Designing a helical minibinder against a Planctomycetia phosphoesterase

How can a pair of helices grip a surface built mostly from loops? This site on a phosphoesterase from Planctomycetia mixes histidines, positively charged side chains and small hydrophobic patches, so a binder must bury nonpolar surface without leaving polar groups short of partners. Every verdict on binding here is a prediction, with structures and outcomes alike computed rather than measured.

Target sequence: MLIGILSDTHDRFERTQRAVQLLQEAGAEALVHCGDVTRPDMLSALTPLPAWFVFGNCDHTIALEREAEKLGIHCLGDGGEIELGGRRLAVTHSHLPGEVSRLLQAKPDYLFSGHSHIANDWQEGSTRRINPGALHRAAKYTVVLLNLETDEARSLEVAD

Starting binder, 63 residues: QSEIEELEELIRMAERILGWLRRRLASPSVSPSDRRRYRDNYQEIRASQAVFRRELREARRAQ

Each mutant is made from, and compared with, the reference: the best design so far, initially the starting binder.

1. What does L10→P/A47→G do to the binder? It is predicted to be strongly deleterious. In the reference, L10 rests against target S116 and H117, and A47 grazes target A139; the mutant cannot be placed with confidence. Proline and glycine both tend to destabilize helices, a plausible cause, though their effects cannot be separated here.

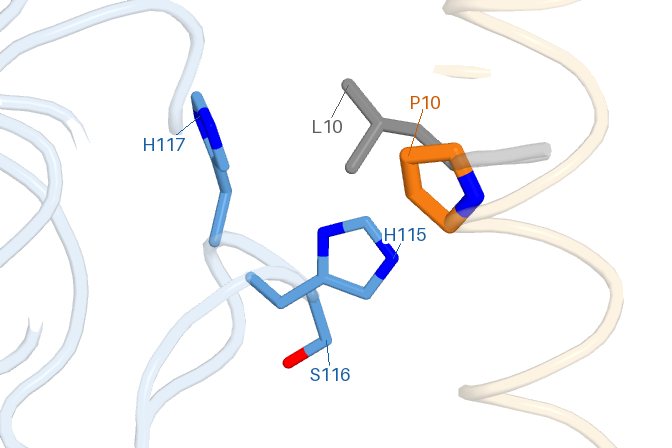
L10→P near target H115, S116 and H117, with the old side chain gray, the new one orange and target residues blue. Here and below, any dashes link polar atoms that lie close in one sampled model; the text goes by what most predictions agree on, which may be fewer bonds.

2. How does E3→K/L7→Y fare? The pair is predicted to be deleterious. Both positions still touch target R137, but the salt bridge from E3 is gone, as is the hydrogen bond from binder S48 to the backbone of target A139. New contacts with target D121 and W122 apparently do not compensate. Lysine beside arginine may be unfavorable, and the bulkier tyrosine may shift the fit.

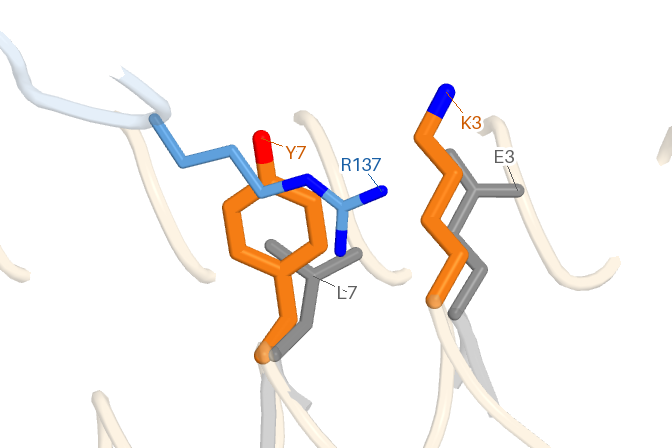
E3→K/L7→Y beside target R137, with the old binder laid onto the new pose.

3. What follows from A47→Y/F52→L in the second helix? This mutant is predicted to be strongly deleterious. F52 lies against target H117 and R137, whereas leucine only brushes R137. Y47 gains contact with target A139, but binder S48 loses its hydrogen bond there. Losing one ring, adding the other, or both could be responsible.

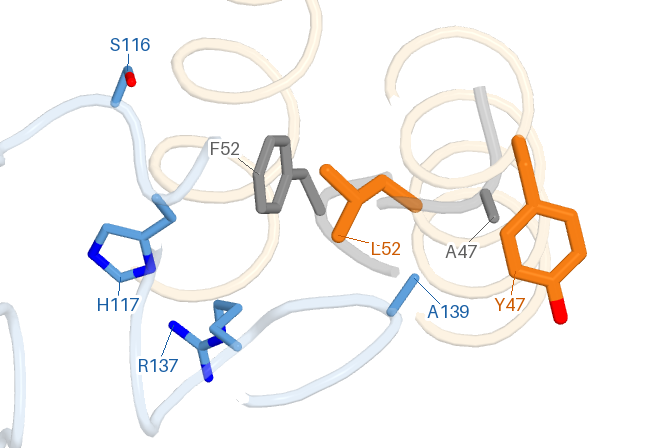
A47→Y/F52→L with target S116, H117, R137 and A139.

4. What is the effect of D34→R/Q49→L? It is predicted to be neutral, and the reference stays. Neither of these second-helix positions keeps a steady contact with the target before or after, which probably explains why even a charge reversal matters so little.

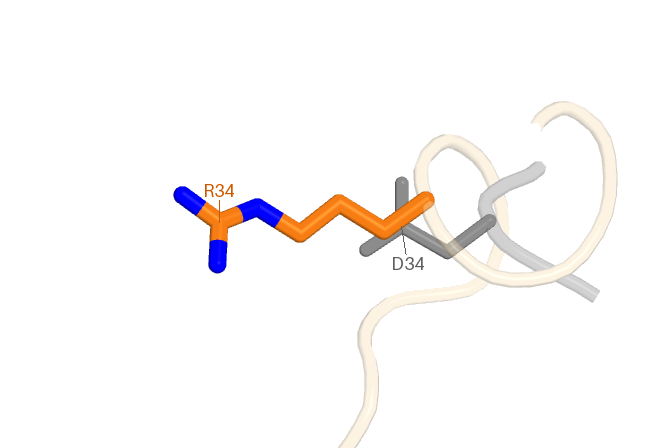
D34→R, with no target residue close enough to draw.

5. How about V51→W in the second helix? The larger side chain is predicted to be neutral and is not kept. Valine touches target R137 and A139, and tryptophan adds A138. Contacts also appear with target D121 and W122, while binder I17, S48 and F52 lose theirs with target I118, A139 and H117, respectively. Gains and losses may cancel.

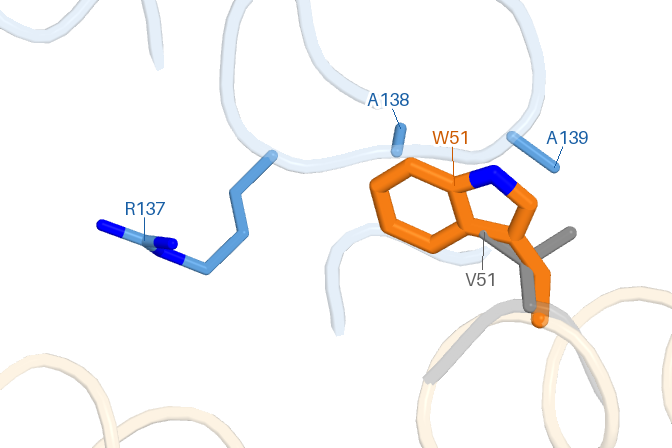
V51→W with target R137, A138 and A139, the old binder laid onto the new pose.

6. What comes of N41→Q? The mutation is predicted to be beneficial, and this mutant becomes the reference. N41, in the second helix, has no lasting partner on the target, while glutamine forms a hydrogen bond to N120 on a target strand. One extra methylene probably brings the same amide group within reach.

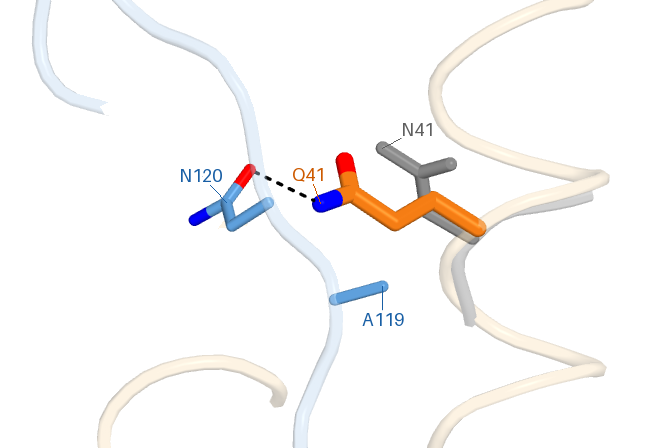
N41→Q beside target A119 and N120.

7. What happens with E55→A, late in the second helix? It is predicted to be neutral, so E55 stays. Glutamate lies along target R137 and forms a salt bridge with it; alanine hardly reaches it. Binder E6 and F52 also lose their interactions with that arginine. These losses do not explain the unchanged result, although binder E3 still supplies a countercharge.

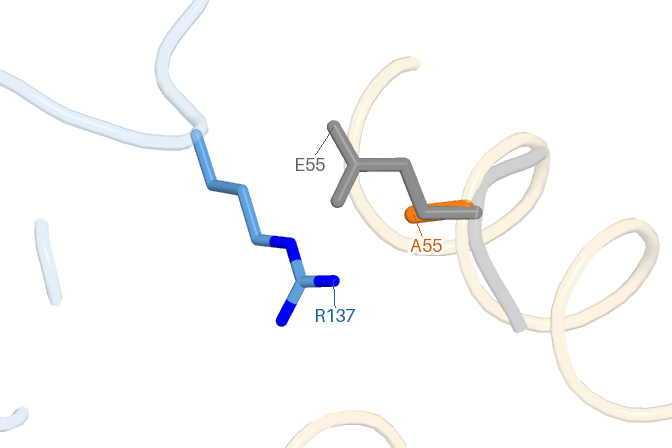
E55→A beside target R137.

8. Where does E3→S/L7→E leave the design? These first-helix mutations are predicted to be deleterious. The salt bridge to target R137 moves from position 3 to position 7, serine scarcely touches the arginine, and binder F52 loses contact with it. An acid at 7 seems a poor substitute for an acid at 3 together with a hydrophobic neighbor.

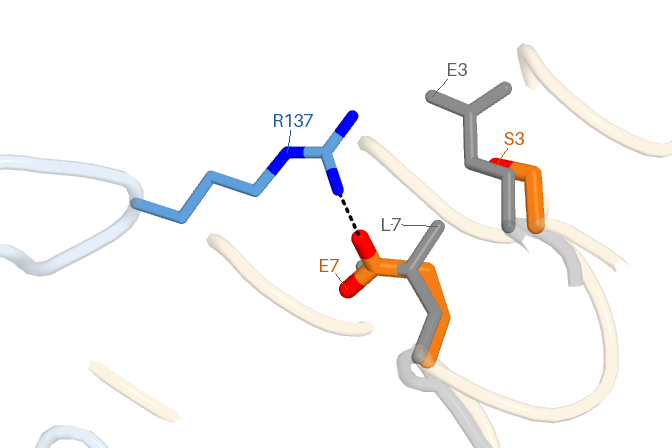
E3→S/L7→E beside target R137.

9. What about S27→D, in the loop between the helices? The change is predicted to be neutral and is left behind. Neither serine nor aspartate steadily engages the target, so the added charge presumably has little to act on.

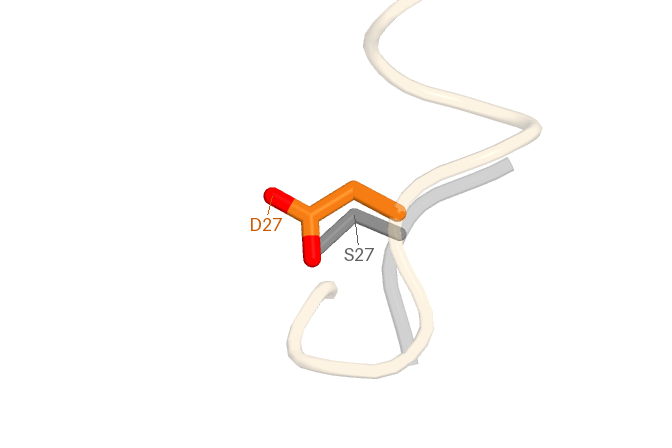
S27→D, with no target residue near enough to show.

10. How does the binder respond to L7→H/E44→G? The combination is predicted to be strongly deleterious. In the reference, L7 leans on target R137 and E44 forms a salt bridge with target K140. No reliable arrangement emerges for the mutant. Disturbing a contact on each helix may be too much, and glycine may also loosen the second helix.

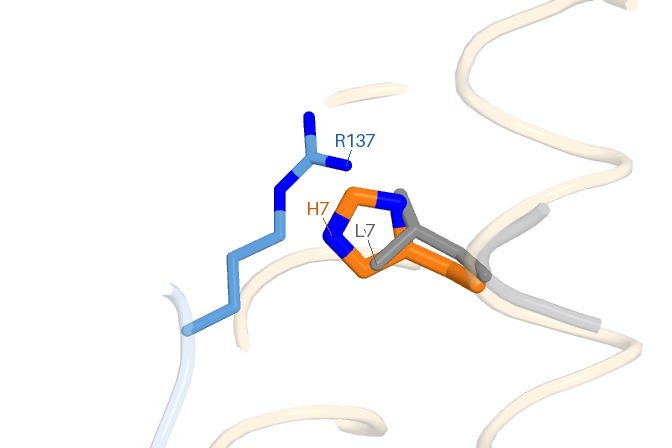
L7→H beside target R137.

11. What results from E3→R/E55→L? This pair is predicted to be strongly deleterious. Both glutamates form salt bridges with target R137 in the reference, and the mutant's placement is too uncertain to assign contacts. Since E55→A is tolerated, the likelier trouble is a positive charge at position 3 or the loss of both acids together, though leucine may contribute.

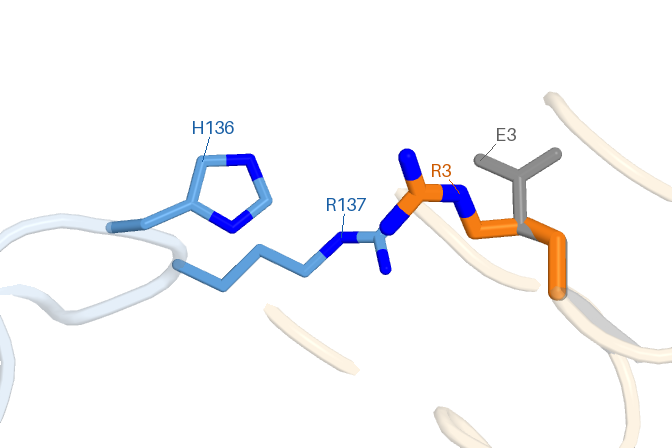
E3→R near target H136 and R137, with the mutant laid onto the earlier design's pose.

12. And what of D34→K/E55→D? The pair is predicted to be beneficial, and both mutations join Q41 in the new reference. The shorter D55 keeps the packing and salt bridge with target R137, while position 34 still has no steady target contact. Binder E3 loses its packing against R137, and binder E6 its salt bridge. The contacts do not explain the gain, and neither mutation can take sole credit.

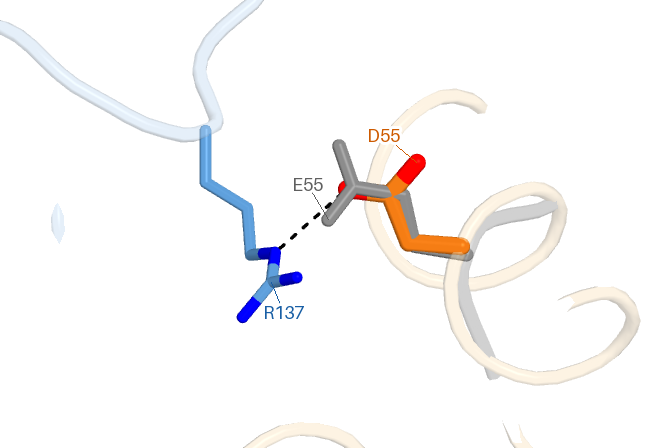
E55→D beside target R137.

13. How does L7→Q/F52→V compare? It is predicted to be strongly deleterious. Both new side chains still touch target R137, but position 52 no longer reaches target H117, and binder D55 stops packing against R137. Contacts appear elsewhere with target C58 and A138. A polar residue at 7 and a smaller one at 52 probably weaken the nonpolar cover around the arginine.

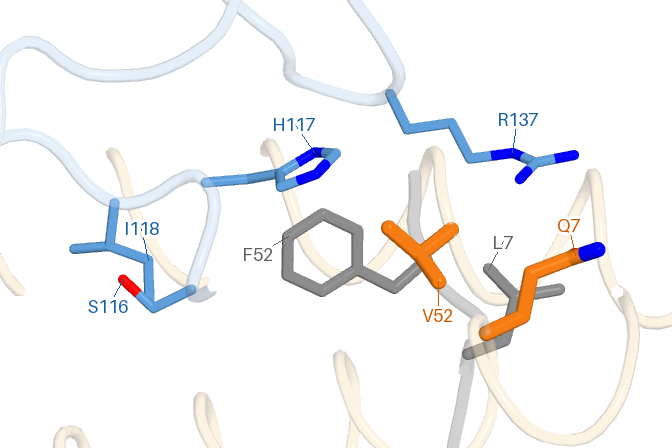
L7→Q/F52→V with target S116, H117, I118 and R137.

14. What does S2→T do at the binder's N-terminus? This mutation is predicted to be neutral, and serine is retained. Neither residue holds a contact with the target, so the extra methyl group likely has no role at the interface.

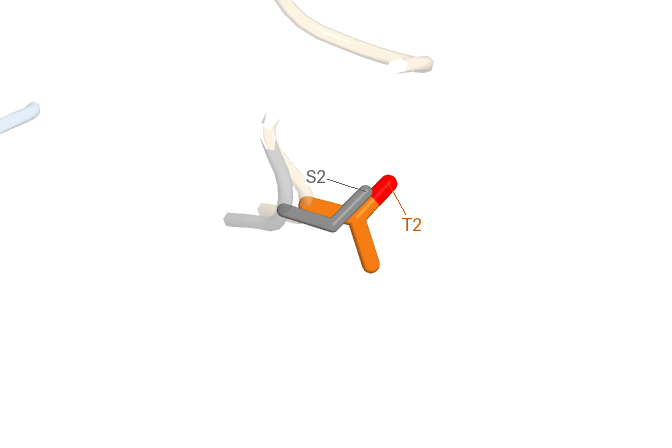
S2→T, with no target residue within drawing range.

15. What is the outcome of S48→Y in the second helix? Tyrosine is predicted to be strongly deleterious. It trades serine's hydrogen bond to the backbone of target A139 for contacts with target H117, I118, A138 and A139. Meanwhile binder I17 leaves target I118, and Q41 loses its hydrogen bond to target N120. The ring may act as a wedge, touching more of the target while displacing other parts of the binder.

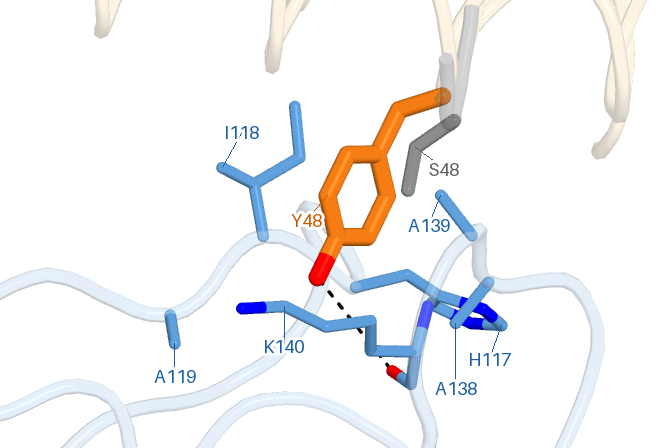
S48→Y among target H117, I118, A119, A138, A139 and K140.

16. How does Q41→M turn out? It is predicted to be neutral, so glutamine stays. Methionine gives up the hydrogen bond to target N120 and only skims that residue. This qualifies the explanation for mutant 6: side-chain length may matter as much as the hydrogen bond itself.

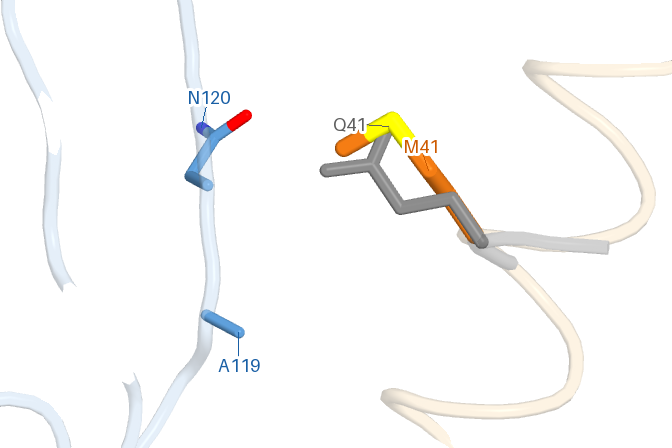
Q41→M beside target A119 and N120.

17. What happens with E6→Q/L25→I in the first helix? Together they are predicted to be neutral, and neither is kept. Position 6 lightly touches target N57 and C58 either way, position 25 has no steady target contact, and binder E3 regains packing against target R137. E6 has no salt bridge in this reference, which may make its charge dispensable.

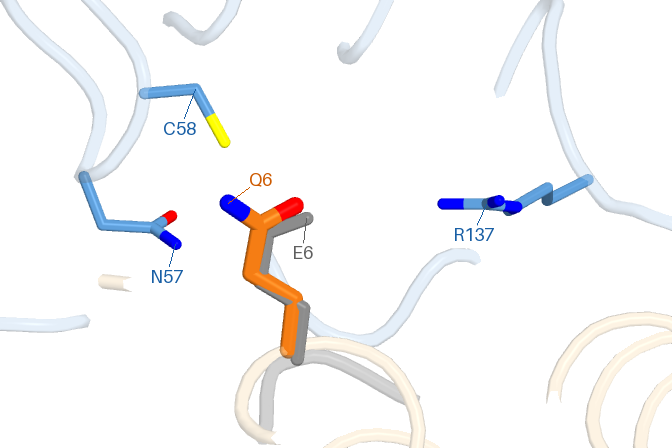
E6→Q with target N57, C58 and R137.

18. What does F52→I do? The mutation is predicted to be deleterious. Isoleucine keeps contact with target R137 but loses target H117, and binder D55 no longer lies against R137. New contacts with target C58 and A138 do not appear to make up for this. As a single mutation, it suggests that hydrophobicity alone is insufficient here, and that the ring's reach or flat shape matters.

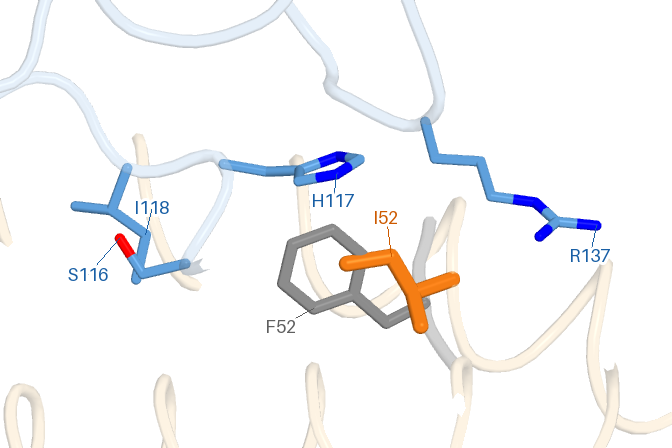
F52→I with target S116, H117, I118 and R137.

The best design overall is mutant 12, which carries D34→K/N41→Q/E55→D. It is predicted to bind better than the start, with a confidently modelled interface.

Final sequence: QSEIEELEELIRMAERILGWLRRRLASPSVSPSKRRRYRDQYQEIRASQAVFRRDLREARRAQ

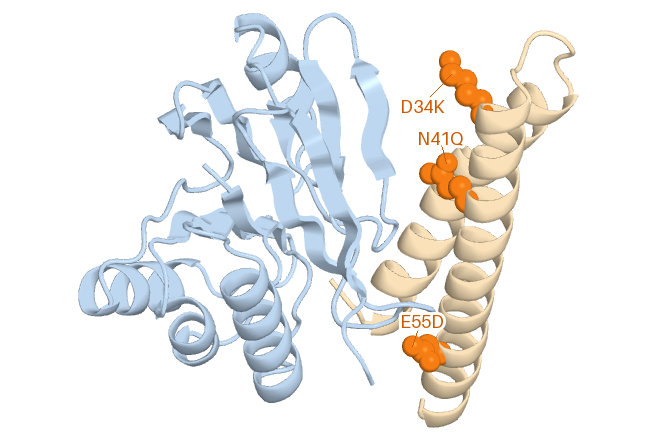
The final complex, with the target pale blue, the binder pale orange and the side chains of D34→K/N41→Q/E55→D as orange spheres.

What, then, does this target want from a binder? The predictions favor surrounding target R137 with both charge and nonpolar surface: acids at binder positions 3 and 55, and hydrophobic side chains at 7, 51 and 52. Phenylalanine, which also reaches target H117, is the best residue tried at 52. Position 51 tolerates tryptophan, and the acid at 55 can be spared when removed alone, although the best design has aspartate there along with K34.

Along target H115 to I118, the modelled interface uses a hydrogen bond from binder E9 and packing by L10, M13, I17 and I45, none of them tested individually. The predictions also favor a small residue at 48, where serine bonds to the backbone of target A139, and glutamine or methionine over asparagine at 41, facing target N120. Binder E44 supplies a countercharge to target K140.

The predictions argue against a bulky ring at 48 and smaller aliphatic residues at 52. On the evidence of paired mutations only, they also discourage positive charge at 3, polar replacements for L7, and proline or glycine in the contacting helices.